# Reshaping a minibinder along a strand and helix of osmotically inducible protein C

The target surface in this study, on bacterial osmotically inducible protein C, consisted mainly of a beta strand and a neighboring helix. The strand offered backbone groups for hydrogen bonding, while the helix presented a mix of charged and hydrophobic side chains. The binder covering them was 93 residues long. Every structure and every effect on binding described here was predicted by computer, and none was measured.

Target sequence: MRRKVLTAKNAGGLATVVDCGEFGTMTLDEPGAHGGSDLGPSPLQAVLGALCGCEAVTFGRTAREMGFSYEGIEFSAAFSIDIRGRSGMRGVVPHFQSVKVEACVRTRESEARLREVVEETEARCPVFNLIKDANVRTDIVWIRDSSV

Starting binder sequence: GAVSPPRPLEETGERVPISNPRGERSDIYLAAGPPSVMFTNEARDRTAVINRPENTRVEYAESAENVYVFIRRKDDPSDVSTFIFDKDTGRLQ

Modelled complex:
């Protein structure tokens, strides 16, 4: 069992400063067009970013265990929500309706090897499984990029 | 551009050439075999790999610029994942 803590402060607007201790702070906000102050990404964008980060960490550890060599991963991701749920409409799920991710892995390893690492990565990744277990349509494609 | 009617993608592992609007011979193709569907752009050295659940079927369609891959539940045809790839870059749209 591993425990980590943080604190966060909101002064009444839409922005919240999260104190991550030795790793500094992050500010979550909303766009000015949506009533925020443009001081940082929205909370939902931060969750999507955490998905990408969690996939990268889990992939990296899994790849090392399996002897899979790669040079990096580039992510592109999108989500959708039904804003009626966030506005309080009962029966409308307020969290993600869908998440779509492209993970482009620079590697000279084969497609078959990449598929093996990906299968294990998706089985292990905490944020991916959190989102999937919440019944979010989660469509991920992994690109093998062997270009120089 | 107009999207072609969806066609079944046979799950034999064999390449299915995808039309390349810039040339007579295609260097882009699809292949489906358990457990994955692959879209390859040879000019870019890119292969997209989609791992799909069992009990699904695969269809595809094209426009001038994109390839559409549909992964549909056999027991619930309304449950479909759609992947759209740019023919030129090999990347997901």
């Amino acid at each position: 069992m591993r425990r980590k803590v943080l604190t966060a402060k909101n002064a009444g607007g839409l922005a919240t400063v999260v104190d991550c201790g030795e790793f500094g702070t992050m500010t979550l906000d909303e766009p000015g067009a949506h009533g925020g102050s443009d001081l940082g990404p929205s909370p939902l964008q931060a969750v999507l970013g955490a998905l990408c980060g969690c996939e990268a960490v889990t992939f990296g550890r899994t790849a090392r265990e399996m002897g899979f060599s790669y040079e990096g991963i580039e992510f592109s991701a999108a989500f959708s929500i039904d804003i009626r749920g966030r506005s309080g409409m009962r029966g409308v799920v307020p969290h993600f309706q869908s998440v779509k991710v492209e993970a482009c892995v620079r590697t000279r390893e084969s497609e078959a090897r990449l598929r093996e690492v990906v299968e294990e990565t998706e089985a292990r990744c905490p944020v991916f499984n959190l989102i999937k277990d919440a019944n979010v349509r989660t469509d991920i494609v992994w690109i093998r990029d062997s270009s120089v | 551009g107009a999207v072609s009617p969806p066609r079944p993608l046979e799950e034999t592992g064999e390449r299915v050439p995808i039309s390349n609007p810039r040339g007579e011979r295609s260097d882009i193709y699809l292949a489906a075999g358990p457990p994955s569907v692959m879209f390859t752009n040879e000019a870019r050295d890119r292969t997209a790999v989609i791992n799909r659940p069992e009990n699904t079927r695969v269809e595809y369609a094209e426009s001038a610029e994109n390839v559409y891959v549909f992964i549909r539940r056999k027991d619930d045809p309304s449950d479909v994942s759609t992947f759209i790839f740019d023919k030129d870059t090999g990347r997901l749209q």

In the starting model, the binder's third strand paired with the target through backbone hydrogen bonds: D45 with target S146, T47 with target R144, and V49 with target W142. Its sixth strand met target R137, D139 and V141, and its C-terminal loop reached target E74 and E102. Each trial altered the parent sequence, meaning the best design up to that point.

## Trial 1: A48P

A48P was inferior to the parent sequence by the score. Binder A48, in the third strand, had only grazed target V141, W142 and I143, and with proline there the complex could not be modelled with confidence. Proline lacks a backbone NH and restricts backbone angles, so it may have distorted the strand between T47 and V49, both of which paired with the target.

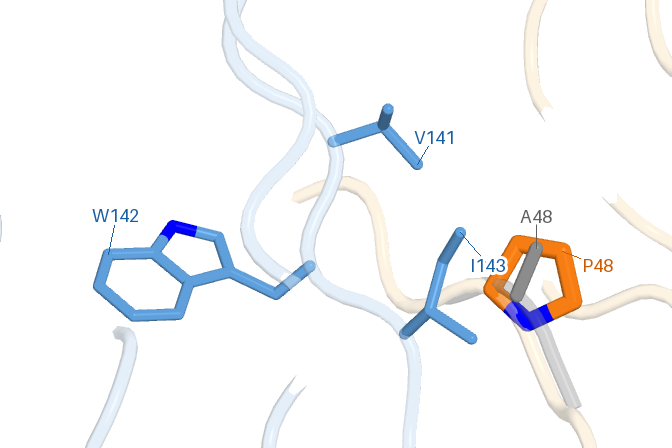
A48P beside target V141, W142 and I143, with the old side chain in gray, the new one in orange and target residues in blue. Here and below, any dashes link polar atoms that lie close in one sampled model; the text follows the consensus of the predictions, so the two can differ.

## Trial 2: R91K

R91K also scored as inferior. In the binder's C-terminal loop, R91 had formed salt bridges with target E74 and E102 and rested against E102 and C104. Lysine kept the charge but merely brushed E102. Elsewhere, binder R46 traded its salt bridge with target D145 for one with E102. Arginine's longer reach and broad guanidinium group probably served two carboxylates better than lysine's single amine.

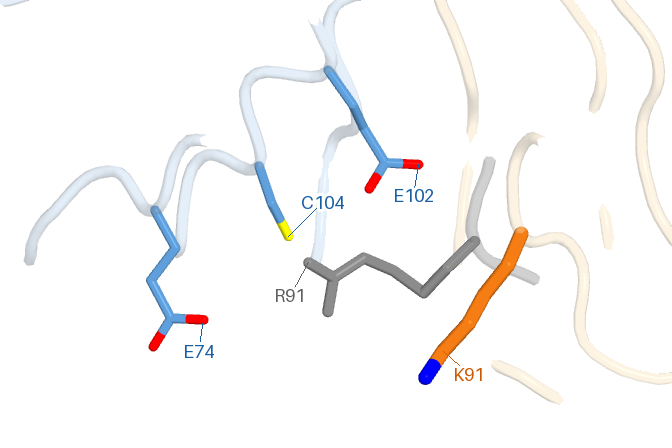
R91K with target E74, E102 and C104.

## Trial 3: D45Y+S81A+F85Q

By the score, D45Y+S81A+F85Q was far inferior, and no reliable binding arrangement emerged. Binder D45 had sat against target S146 and S147, S81 had hydrogen-bonded to target R137 and D139, and F85 had leaned on target V141. The changes added bulk to the third strand and took a hydroxyl and a hydrophobic ring from the sixth. Any of them could have been responsible.

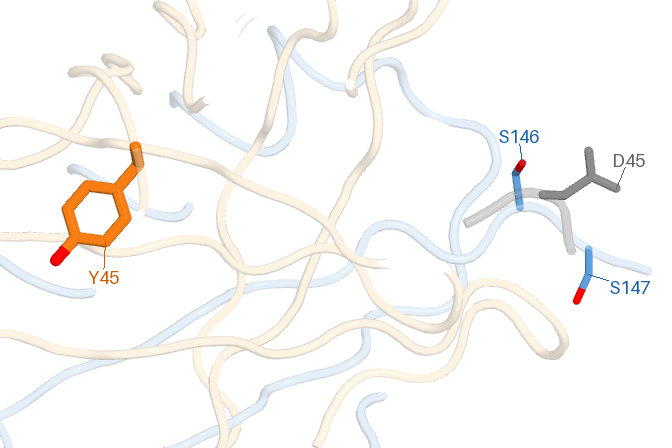
D45Y near target S146 and S147, with the variant laid onto the parent's pose.

## Trial 4: R91E

The score rated R91E inferior, and the binder's placement became uncertain. Glutamate put a negative charge where arginine had bridged target E74 and E102, presumably turning attraction into repulsion. Together with the lysine result, this suggested that both arginine's charge and its shape mattered.

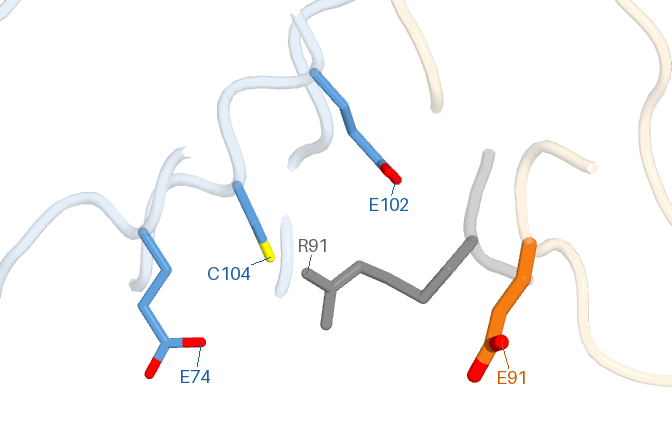
R91E with target E74, E102 and C104.

## Trial 5: N51Y

N51Y was superior by the score and became part of the parent sequence. Binder N51, in the third strand, had lain against target R115, whereas tyrosine made only glancing contact with target E122. Binder P34 now met R115, while D45 lost a hydrogen bond to target S146 and R46 lost its packing against target D145. An aromatic ring offers more surface to a helix than asparagine does, but these sparse contacts did not clearly explain the gain.

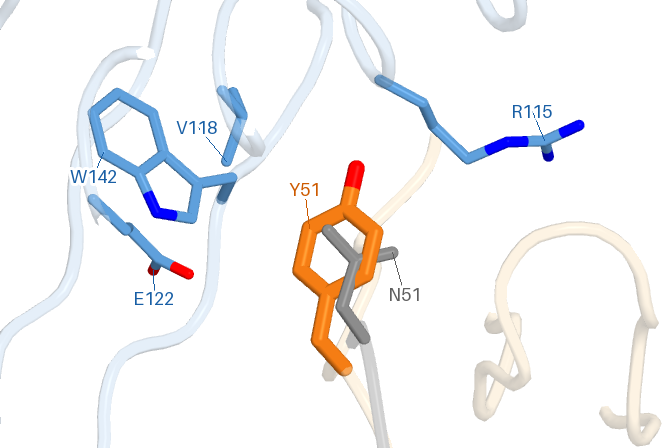
N51Y among target R115, V118, E122 and W142.

## Trial 6: A48I

A48I came out far inferior to the new parent sequence by the score. Alanine's light touch on target V141, W142 and I143 gave way to a complex with no dependable arrangement. Isoleucine normally suits beta strands, so the likelier problem was too little room for its branched side chain.

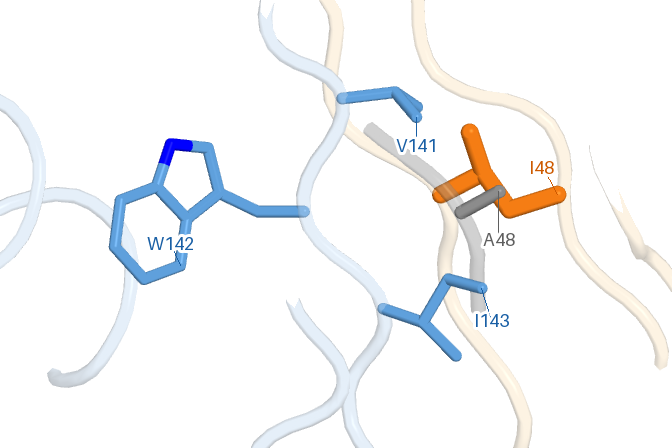
A48I beside target V141, W142 and I143.

## Trial 7: A48W

A48W was likewise far inferior by the score. Again the model could not settle the binder against the target. Proline, isoleucine and tryptophan differ greatly, but all are larger than alanine, which suggested that the space beside target V141 to I143 was tight.

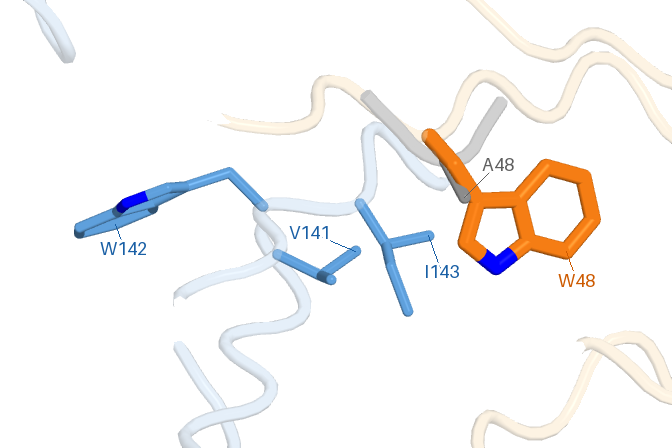
A48W beside target V141, W142 and I143.

## Trial 8: T47Y+D79Q+S81Y+L92N

The score placed T47Y+D79Q+S81Y+L92N far below the parent sequence, with no trustworthy model of the complex. Binder T47 had rested on target E111, D79 had formed a salt bridge with target R137, S81 had hydrogen-bonded to R137 and D139, and L92 had lain against target E102 and V141. Two small side chains became bulky, a charge disappeared and a hydrophobic residue turned polar. Their separate effects could not be untangled.

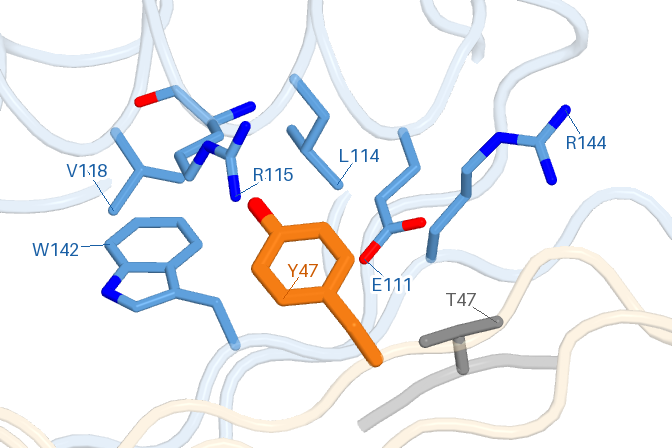
T47Y among target E111, L114, R115, V118, W142 and R144.

## Trial 9: F83Y

F83Y proved far inferior by the score. In the binder's sixth strand, F83 had packed against target D139 and V141. Tyrosine kept both contacts and added a hydrogen bond to D139. Binder D45 also rearranged, gaining a salt bridge with target R144 but losing its backbone pairing with S146. The contacts did not account for so large a drop, a reminder that an extra hydrogen bond need not improve predicted binding.

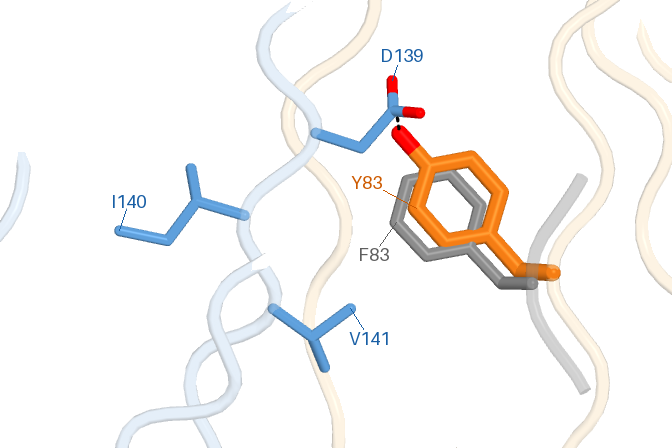
F83Y with target D139, I140 and V141.

## Trial 10: V3L+S26P+A32V

V3L+S26P+A32V was about level with the parent sequence by the score and was not kept. Binder loop positions 3 and 26 had no consistent target contact before or after, and position 32, in the first strand, lost its faint contact with target R115. The binder nevertheless shifted. Its R15 gained a salt bridge with target E111, and P35 and S36 reached target E119, while P34 left R115 and D45 lost its pairing with S146. These gains and losses may have cancelled out.

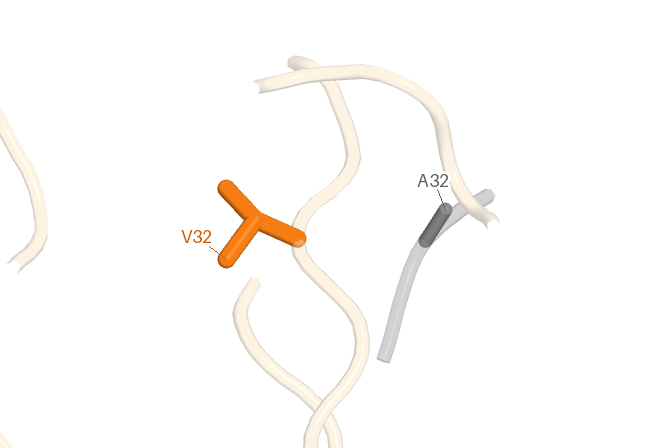
A32V, with no target residue close enough to be drawn.

## Trial 11: A32V+A48S+F83N+L92I

A32V+A48S+F83N+L92I was far inferior by the score, leaving the binder's position unresolved. Binder A32 had skimmed target R115, and A48, F83 and L92 had all touched target V141. Asparagine removed the aromatic ring at 83, serine made 48 polar, and isoleucine moved the branch point at 92. Disturbed packing around V141 was a plausible cause, though no single change could be blamed.

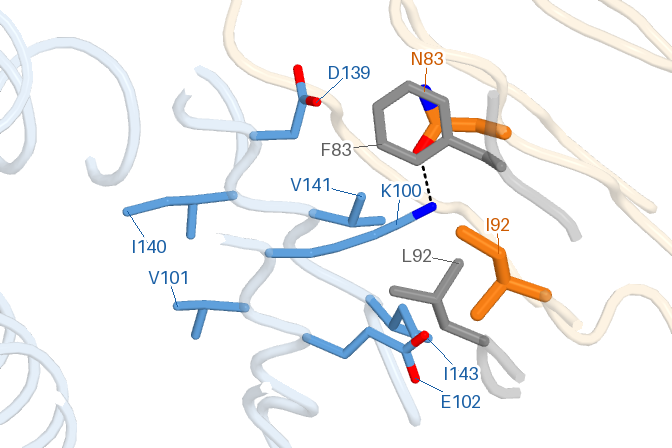
L92I and F83N with target K100, V101, E102, D139, I140, V141 and I143.

## Trial 12: A31S+A32V+V49I+E54R

By the score, A31S+A32V+V49I+E54R was far superior, and all four changes entered the parent sequence. Binder A31 had made no lasting contact, but serine hydrogen-bonded to target R115, with both side-chain and backbone bonds appearing. V49 had packed against R115, and isoleucine extended that contact to target L114 and V118 while keeping the backbone pairing with W142. V32 only grazed R115, as alanine had, and loop position 54 stayed clear of the target.

Binder S36 also gained hydrogen bonds to R115 and P35 met target E119, although P34 lost R115 and D45 lost its pairing with S146. Fuller hydrophobic packing on the helix and polar partners for R115 probably helped, but no change was tested alone.

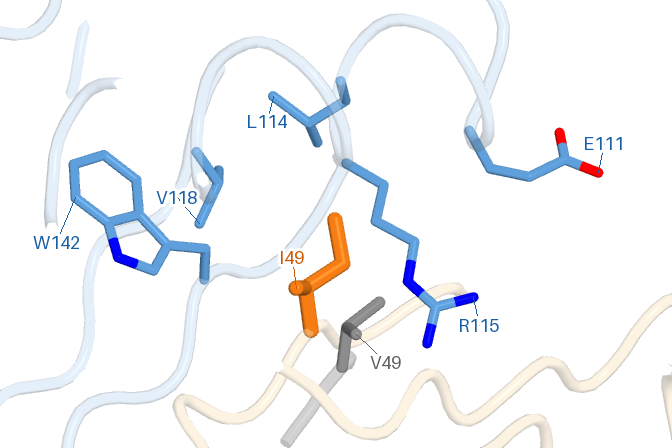
V49I among target E111, L114, R115, V118 and W142.

## Trial 13: V37R+M38F+A48S

V37R+M38F+A48S scored as far inferior and gave no credible docked structure. In the binder's second strand, V37 had brushed target R115, and M38 had lain against target E111 and R115. Arginine might have repelled R115, rigid phenylalanine might have fitted less well than flexible methionine, or serine might have disturbed the close approach at 48. The trial could not distinguish these possibilities.

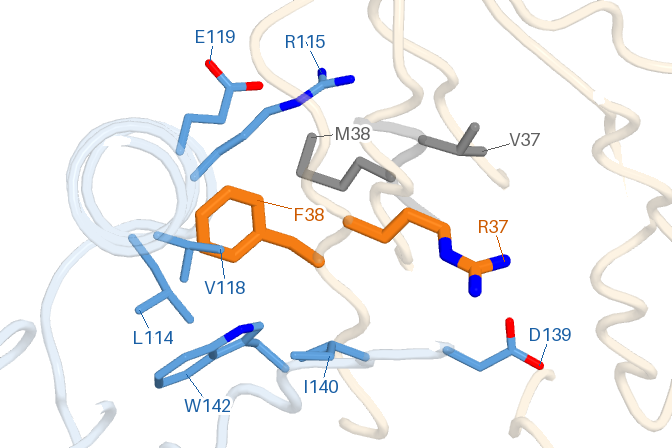
M38F and V37R with target L114, R115, V118, E119, D139, I140 and W142, the variant laid onto the parent's pose.

## Trial 14: I18L+P34K+P35K

The score judged I18L+P34K+P35K superior, so these three loop changes were carried forward. Binder positions 18 and 34 had no persistent target contact either way, and K35 rested on target E119 just as proline had. Lysine near a glutamate may be electrostatically favorable, and removing two prolines may have relaxed the loop. No salt bridge appeared, however, and the contacts left the improvement unexplained.

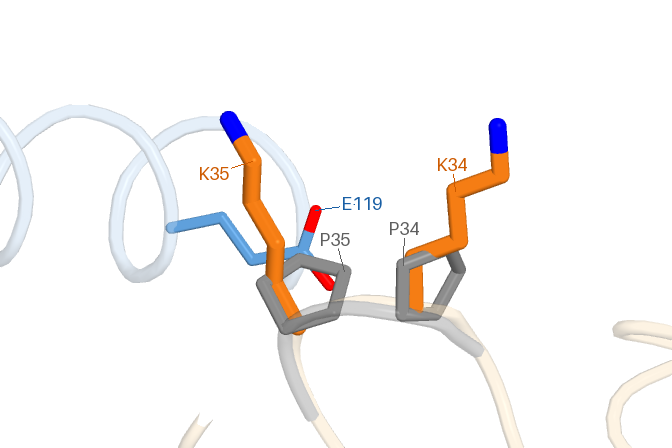
P35K and P34K with target E119.

## Trial 15: S31E+K35R+I49L

S31E+K35R+I49L was far inferior by the score. Binder E31 only skimmed target R115, losing serine's hydrogen bonds despite its complementary charge. R35 still met target E119, and L49 retained isoleucine's contacts with target L114, R115, V118 and W142. Binder S36 lost its backbone hydrogen bond to R115, and I50 lost contact with target V141. The thinner network around R115 was a likely contributor, although the other two changes could not be cleared.

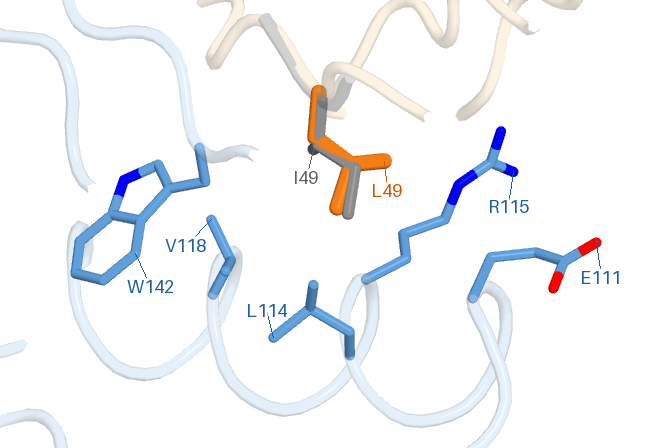
I49L among target E111, L114, R115, V118 and W142.

## The final design

The best design came from trial 14 and carried I18L+A31S+A32V+P34K+P35K+V49I+N51Y+E54R. It was far superior to the start by the score, and its interface was predicted with confidence.

Final binder sequence: GAVSPPRPLEETGERVPLSNPRGERSDIYLSVGKKSVMFTNEARDRTAIIYRPRNTRVEYAESAENVYVFIRRKDDPSDVSTFIFDKDTGRLQ

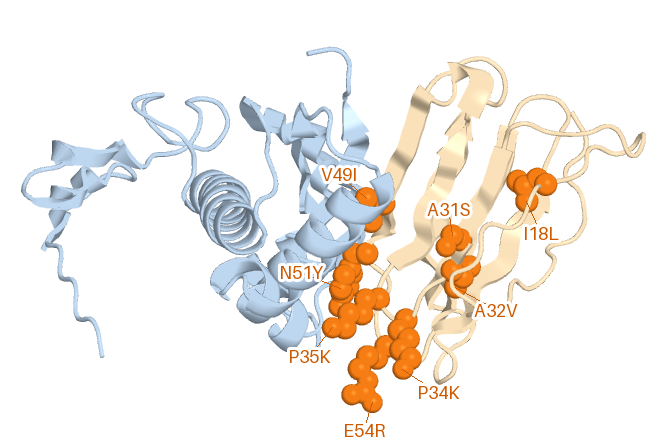
The whole final complex, with the target in pale blue, the binder in pale orange and side chains that differ from the start as orange spheres.

## What this target wants from a binder

The predictions favored a binder strand paired with the target's strand, with T47, I49 and Y51 bonding through their backbones to target R144, W142 and I140. The same residues reached the target's helices: T47 met E111, hydrophobic I49 covered L114, R115 and V118, and aromatic Y51 had by the end settled against E122, F128 and K132.

Around target R115, the favored design offered small hydrogen-bonding serines at 31 and 36 and a flexible methionine at 38, with K35 beside target E119. Along the target's strand, it placed acidic D45 and D79 against R144 and R137, the hydroxyl of S81 against D139, and hydrophobic I50, F83 and L92 on V141.

The models argued against proline or large side chains in place of A48, and against tyrosine in place of F83. They also preferred arginine at 91 to lysine or glutamate, although R91 was no longer among the final design's main contacts.